Engineer: The target is a co-chaperone DjlA N-terminal domain-containing protein from unclassified Deltaproteobacteria: MELQQLKSLLDILMAAAAIDGHTALEERKVIQDYLEEMGLIDADQRTELESHRWSFDPEFFHLEAAVKGLGRLGSEERVKVIKLLERVEEADGVIDIQEADFIQRVASKLGANPDEIEALTVEIIEMAPPPLPKH

The starting design is a 70-residue minibinder: PSERGRELMREMESLIESLKHPENAEPEDMMRRFARVMDMYKRLSEDDKRMLRKMLFKVMVLYLHFMAHQ

Backbone model:
């Protein structure tokens, strides 16, 4: 992704984290690590993105401006953004309508369809099979 | 999961399928079914809630998206 798109994506993800009060610099680094895991960041972009996440202020975050900075995305990229949002907003067993609403607003501004939104990971925490008796 | 958990899973699966086809879905019906899903989830044990929370979150996002486009 282009550097300006990555800055806008970081802003959206950091805004999502801020809904739960997660604004510490350590948490912002974890968000950039998620982007690196998905292969979205080139090595020469890392330092500028680090400087950018340091300066983030949720009070000055504006969703429409950030989505405009992302530009037009293909379907695979829209799904990646939605999955990243879910990962960032994952709370410790608490369901929050404000978080779901934020993802919905991002998805709508990106022009995502319901099938792309359904790509959100459904994780039914399956219990491991009962341990087999030792022989 | 419990019997209540499995019943909720079936309701959520049905609701997700309806929300994927908004041209065939009536808003008042979706609202009623979503309210029922939320009530069923609230009544689950903590173990069942933990098992189904991500599926519920997907339902919430899809429902809010559907309503925003009415």
């Amino acid at each position: 992704m282009e550097l300006q798109q990555l800055k806008s994506l970081l802003d959206i993800l950091m805004a999502a984290a801020a809904i739960d009060g997660h604004t510490a610099l350590e948490e912002r680094k974890v968000i950039q690590d998620y982007l690196e895991e998905m292969g979205l960041i080139d090595a020469d972009q890392r330092t500028e993105l680090e400087s950018h996440r340091w300066s983030f202020d949720p009070e000055f975050f504006h969703l429409e401006a950030a989505v405009k900075g992302l530009g037009r995305l293909g379907s695979e990229e829209r799904v990646k953004v939605i999955k990243l949002l879910e990962r960032v907003e994952e709370a410790d067993g608490v369901i929050d309508i404000q978080e779901a609403d934020f993802i919905q607003r991002v998805a709508s501004k990106l022009g995502a369809n319901p099938d792309e939104i359904e790509a959100l990971t459904v994780e039914i925490i399956e219990m491991a099979p009962p341990p087999l008796p030792k022989h | 999961p419990s019997e209540r958990g499995r019943e909720l899973m079936r309701e959520m699966e049905s609701l997700i399928e309806s929300l994927k086809h908004p041209e065939n879905a009536e808003p008042e019906d979706m609202m009623r079914r979503f309210a029922r899903v939320m009530d069923m989830y609230k009544r689950l044990s903590e173990d069942d809630k933990r098992m189904l929370r991500k599926m519920l979150f997907k339902v919430m996002v899809l429902y809010l998206h559907f309503m925003a486009h009415q």

Where do they meet?

Analyst: Binder helix 3 lies across target I95, I97, A100, I103 and I117, a hydrophobic surface edged by acidic E86, E90 and E118. Helix 1 reaches target D115, E118 and I124. All structures and binding effects here are computed estimates, untested by experiment.

Engineer: What does the first trial, A68→I, do?

Analyst: It ranks far worse than the start. Near the end of helix 3, alanine grazes target Q104, and isoleucine makes fuller contact. Elsewhere, binder K54 loses its salt bridge to target E123 and binder M9 leaves target I124, which may outweigh that gain.

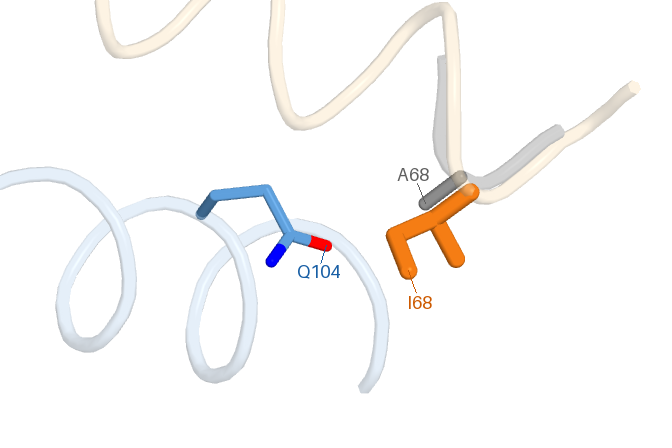
A68→I beside target Q104, with the old side chain gray, the new one orange and target residues blue. Here and below, any dashes link polar atoms that lie close in one sampled model; only those that persist from model to model count as bonds in the text.

Engineer: And P1→M + F57→L?

Analyst: That ranks better and becomes the current lead. Position 1 has no lasting target contact either way. In helix 3, leucine keeps phenylalanine's contacts with target E86, A100 and I103, and trades E99 for I95. The smaller side chain may suit this hydrophobic patch, though neither replacement is tried alone.

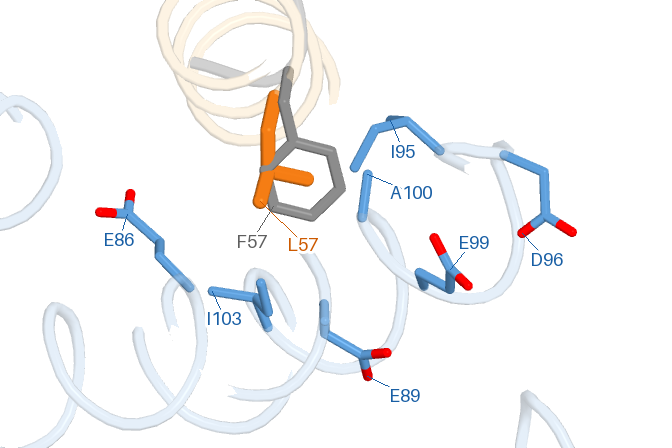
F57→L among target E86, I95, E99, A100 and I103.

Engineer: How about I16→A + L64→F?

Analyst: It ranks far below the current lead. Alanine in helix 1 gives up most of the contact with target E118, while phenylalanine in helix 3 meets the same I97, A100, D101 and Q104 as leucine. Either lost packing or extra bulk could be responsible.

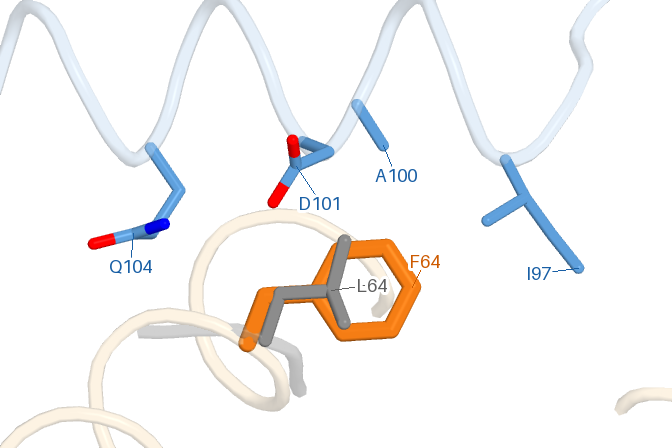
L64→F with target I97, A100, D101 and Q104.

Engineer: What happens with R53→Y?

Analyst: Predicted binding is much worse. Arginine, early in helix 3, rests against target loop residues G93 and I95. Tyrosine meets E90, V94 and I95, and the binder shifts, suggesting that the rigid ring fits this loop less well than a flexible chain.

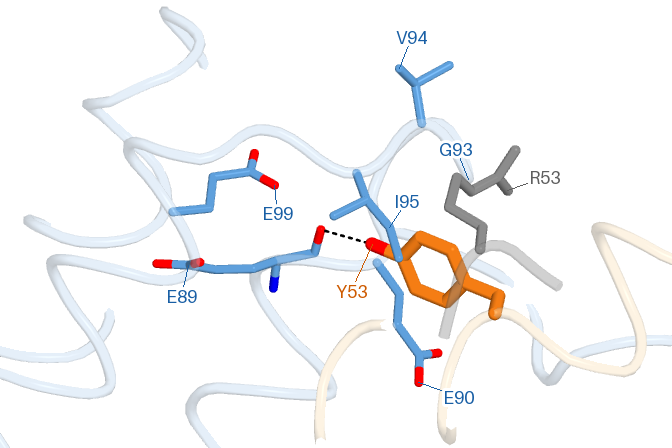
R53→Y near target E90, G93, V94 and I95.

Engineer: And M60→R?

Analyst: It ranks far lower. Methionine, midway along helix 3, covers target I95, D96, I97 and A100, whereas the arginine variant cannot be placed reliably. Burying a charge on this mostly nonpolar patch is a likely cost.

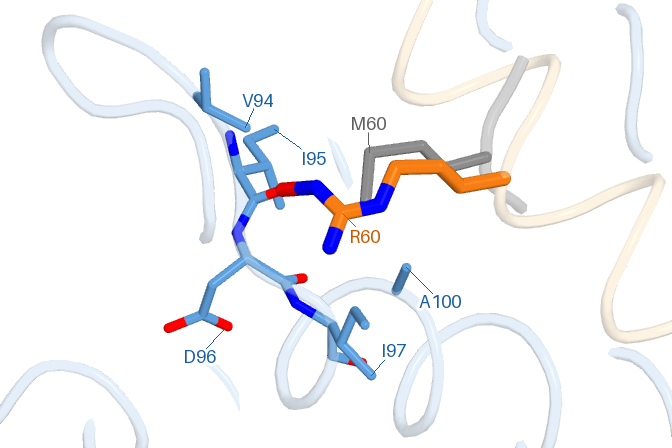
M60→R with target I95, D96, I97 and A100.

Engineer: What about L19→F?

Analyst: This also ranks far worse. Both side chains only brush target P114 from helix 1, so the contacts don't explain the drop.

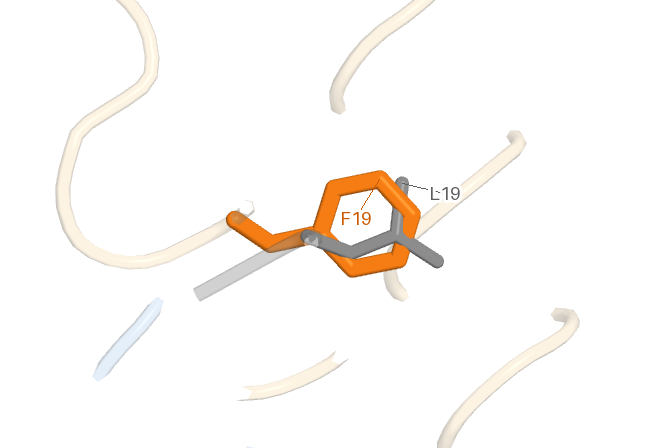
L19→F, with no target residue near enough to draw.

Engineer: How does K54→M + K58→R + H69→Y fare?

Analyst: It ranks far lower, with no dependable binding arrangement. In the current lead, binder K54 touches target E90 and V122, and H69 skims S108. Binder K58 forms a salt bridge with target E86 and a hydrogen bond to the E118 backbone. Disturbing lysines along this acidic edge may hurt, but the three effects can't be separated.

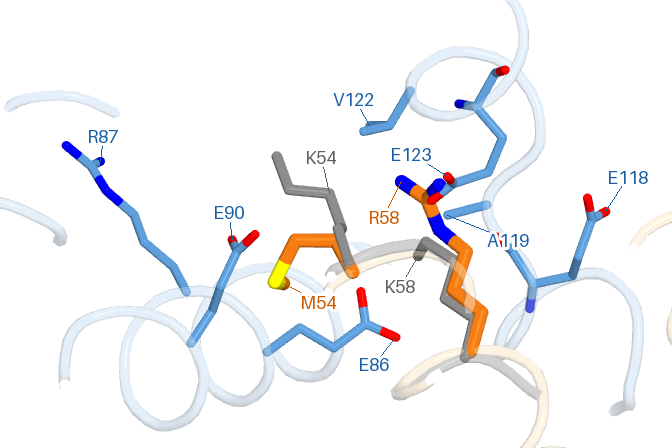
K54→M + K58→R overlaid on the earlier pose, near target E86, E90, E118 and V122.

Engineer: And K20→F + K58→S + M60→F?

Analyst: That is predicted to bind far worse, and its placement is uncertain. It removes the charges pairing binder K20, in helix 1, with target D115 and E118, and binder K58 with target E86. It also puts a rigid ring where flexible M60 fits. Any of these could contribute.

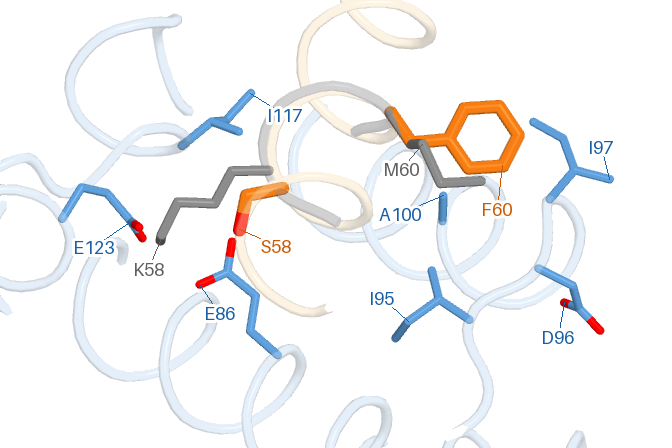
K58→S + M60→F overlaid on the earlier pose, near target E86, I95, I97 and A100.

Engineer: What does A68→P do?

Analyst: The design ranks much worse. Alanine's light touch on target Q104 disappears, which seems too little to explain it. Proline lacks a backbone amide hydrogen and may distort the end of helix 3.

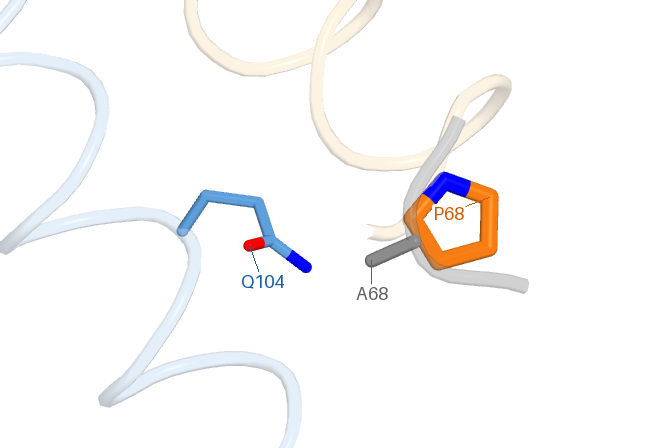
A68→P beside target Q104.

Engineer: Then L19→K + R53→H + A68→D?

Analyst: It ranks far lower, and no trustworthy pose emerges. Charges replace two nonpolar residues that skim target P114 and Q104, while shorter histidine replaces the arginine against G93 and I95. The cause can't be assigned to one replacement.

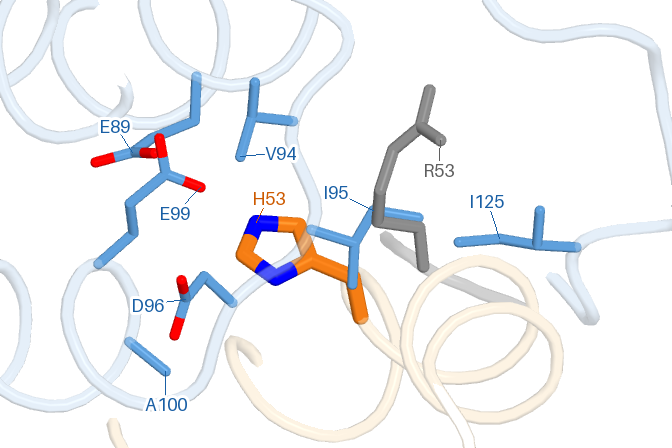
R53→H near target E89, V94, I95 and E99.

Engineer: What about K20→T + R53→M + K54→G?

Analyst: It ranks worse, and the binder sits differently. Position 20 loses its salt bridges, and position 53 moves from target G93 and I95 to A112, N113, P114 and I117. Position 54 leaves target E90 and V122 and only grazes Q104. Together, the original basic residues may help orient the binder.

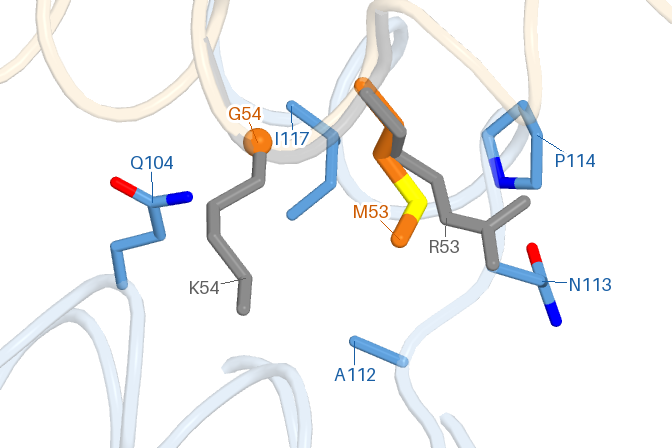
R53→M + K54→G near target Q104, A112, P114 and I117, with the old binder overlaid on the new pose.

Engineer: And K20→Y + M55→H?

Analyst: Predicted binding is far worse, with no reliable placement. Binder M55, in helix 3, has no consistent target contact in the current lead. Losing the K20 salt bridges to target D115 and E118 is therefore a plausible cause, although histidine could also disturb the binder itself.

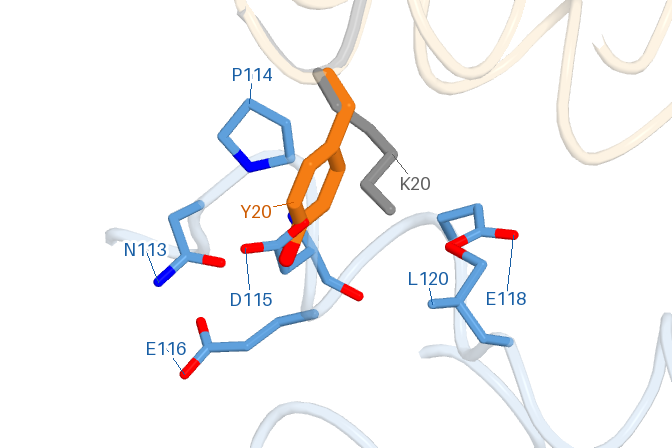
K20→Y overlaid on the earlier pose, near target P114, D115 and E118.

Engineer: How does H65→Y do?

Analyst: It ranks higher and is carried forward. In the previous lead, this histidine late in helix 3 contacts only target I117. Tyrosine keeps that, adds S108 and P114, and hydrogen bonds to the A112 backbone. Its longer reach probably lets the ring cover nonpolar surface while the hydroxyl finds a polar partner.

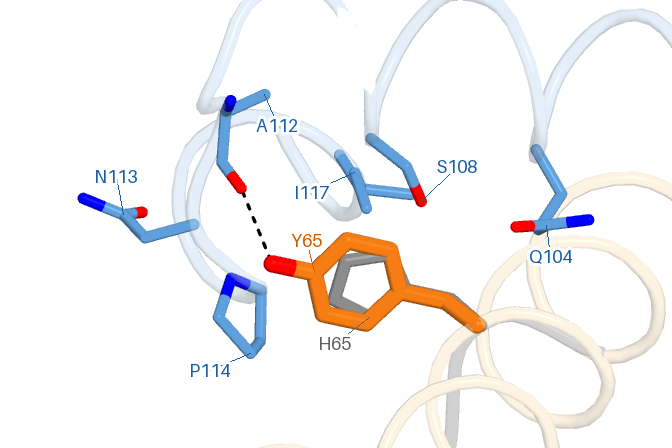
H65→Y among target S108, A112, P114 and I117.

Engineer: What happens with R53→D + K58→H?

Analyst: The pair ranks far below the current lead, and its pose is unresolved. Aspartate brings negative charge toward an acid-flanked target loop. Histidine replaces a lysine that now bonds to target E86 and the backbone of I117 and A119. Both changes plausibly spoil the charge match.

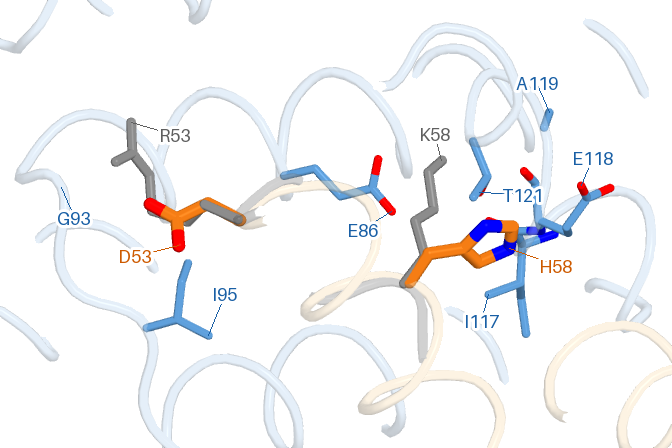
R53→D + K58→H overlaid on the earlier pose, near target E86, G93, I95 and I117.

Engineer: And E13→M + M51→L + M55→L?

Analyst: This is predicted to bind better and becomes the current lead. None of the three old residues holds a steady target contact. Now M13 in helix 1 lies against target T121 and I125, while in helix 3, L55 brushes target I124 and L51 stays off the interface. Binder K58 also gains target L120. Added hydrophobic contact may explain the gain, but no replacement is isolated.

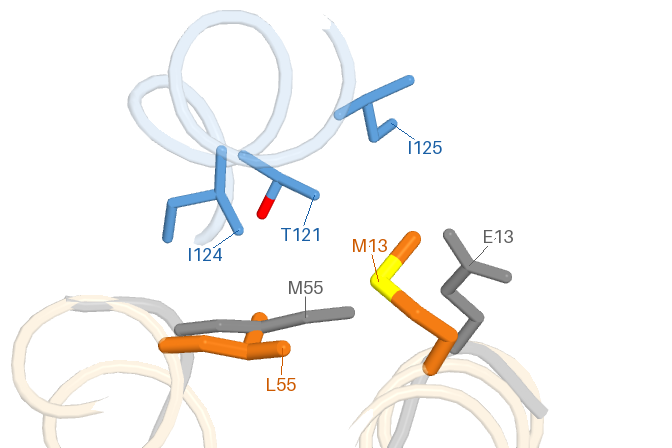
E13→M + M55→L with target T121, I124 and I125.

Engineer: How about L51→P + L64→Q?

Analyst: It ranks much lower. Binder L64 spans target I97, A100, D101 and Q104, but glutamine keeps only Q104. The pose shifts, and binder K58 loses its bonds to target E86 and I117. Position 51 still makes no steady contact, so proline may act by bending helix 3, alongside the lost packing.

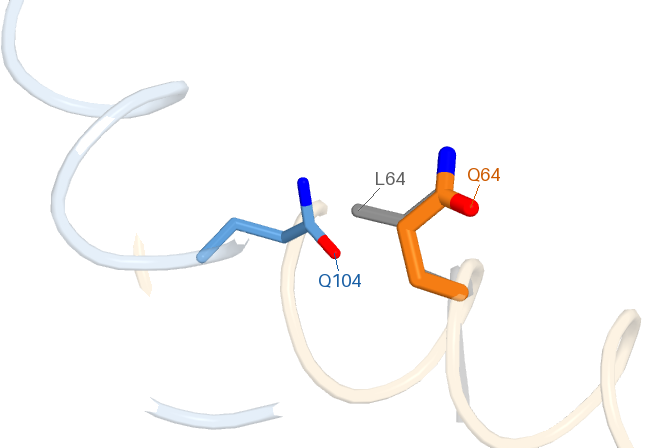
L64→Q beside target Q104, with the old binder overlaid on the new pose.

Engineer: What does L57→P + L62→F + Y65→L do?

Analyst: That ranks far worse and yields no credible pose. Proline interrupts helix 3 where leucine meets target I95, A100 and I103. Phenylalanine adds bulk where L62 meets target P114 and I117, and leucine at 65 lacks the hydroxyl for bonding to A112. Each is a possible cause.

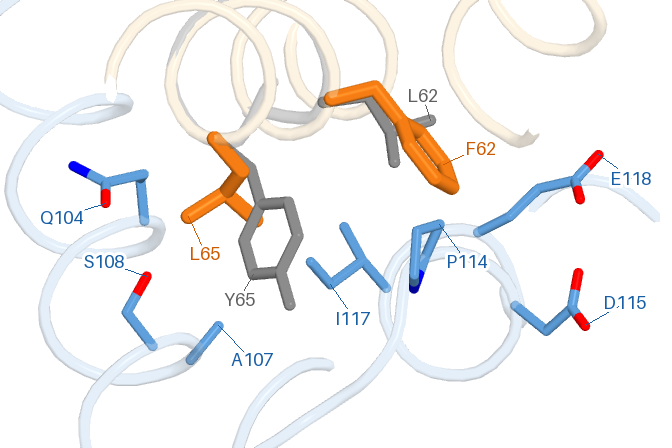
L62→F + Y65→L overlaid on the earlier pose, near target S108, P114 and I117.

Engineer: And R53→T + L57→H?

Analyst: It is predicted to bind far worse, with its position in doubt. Threonine is probably too short to match arginine's contacts with target E90, G93 and I95. Histidine puts a polar ring in leucine's largely hydrophobic site, which may also count against it.

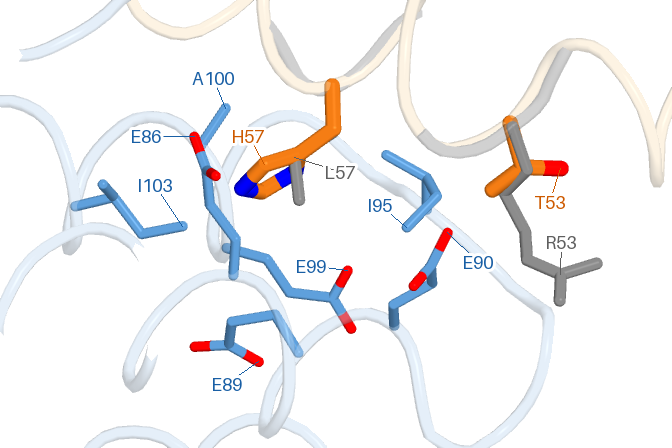
R53→T + L57→H overlaid on the earlier pose, near target E90, I95, A100 and I103.

Engineer: Which design is best overall?

Analyst: The one carrying P1→M + E13→M + M51→L + M55→L + F57→L + H65→Y. It ranks far above the start and has a confidently predicted interface. Its sequence is: MSERGRELMREMMSLIESLKHPENAEPEDMMRRFARVMDMYKRLSEDDKRLLRKLLLKVMVLYLYFMAHQ

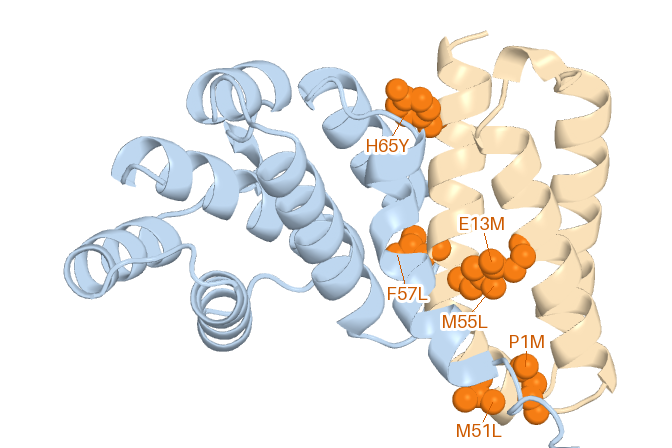
The final complex, with the target pale blue, the binder pale orange and side chains changed from the start as orange spheres.

Engineer: So what does this target want from a binder?

Analyst: The predictions favor an unbroken helix 3 with a nonpolar, nonaromatic center: L57, M60, V61, L62 and L64 against target I95, I97, A100, I103, P114 and I117. Tyrosine at 65, reaching the target A112 backbone, is the only gain shown by a lone replacement. Methionine at 13 extends the interface to target T121 and I125, though its evidence is shared with other changes.

Around that center, they favor long, basic side chains: K20 for target D115 and E118, K58 for E86 and the I117 backbone, and R53 and K54 near E90. Avoid arginine at 60, tyrosine at 53, phenylalanine at 19, and isoleucine or proline at 68. The combined trials also argue, less directly, against removing those positive charges, putting polar residues at 57 or 64, or adding bulky rings at 60, 62 or 64.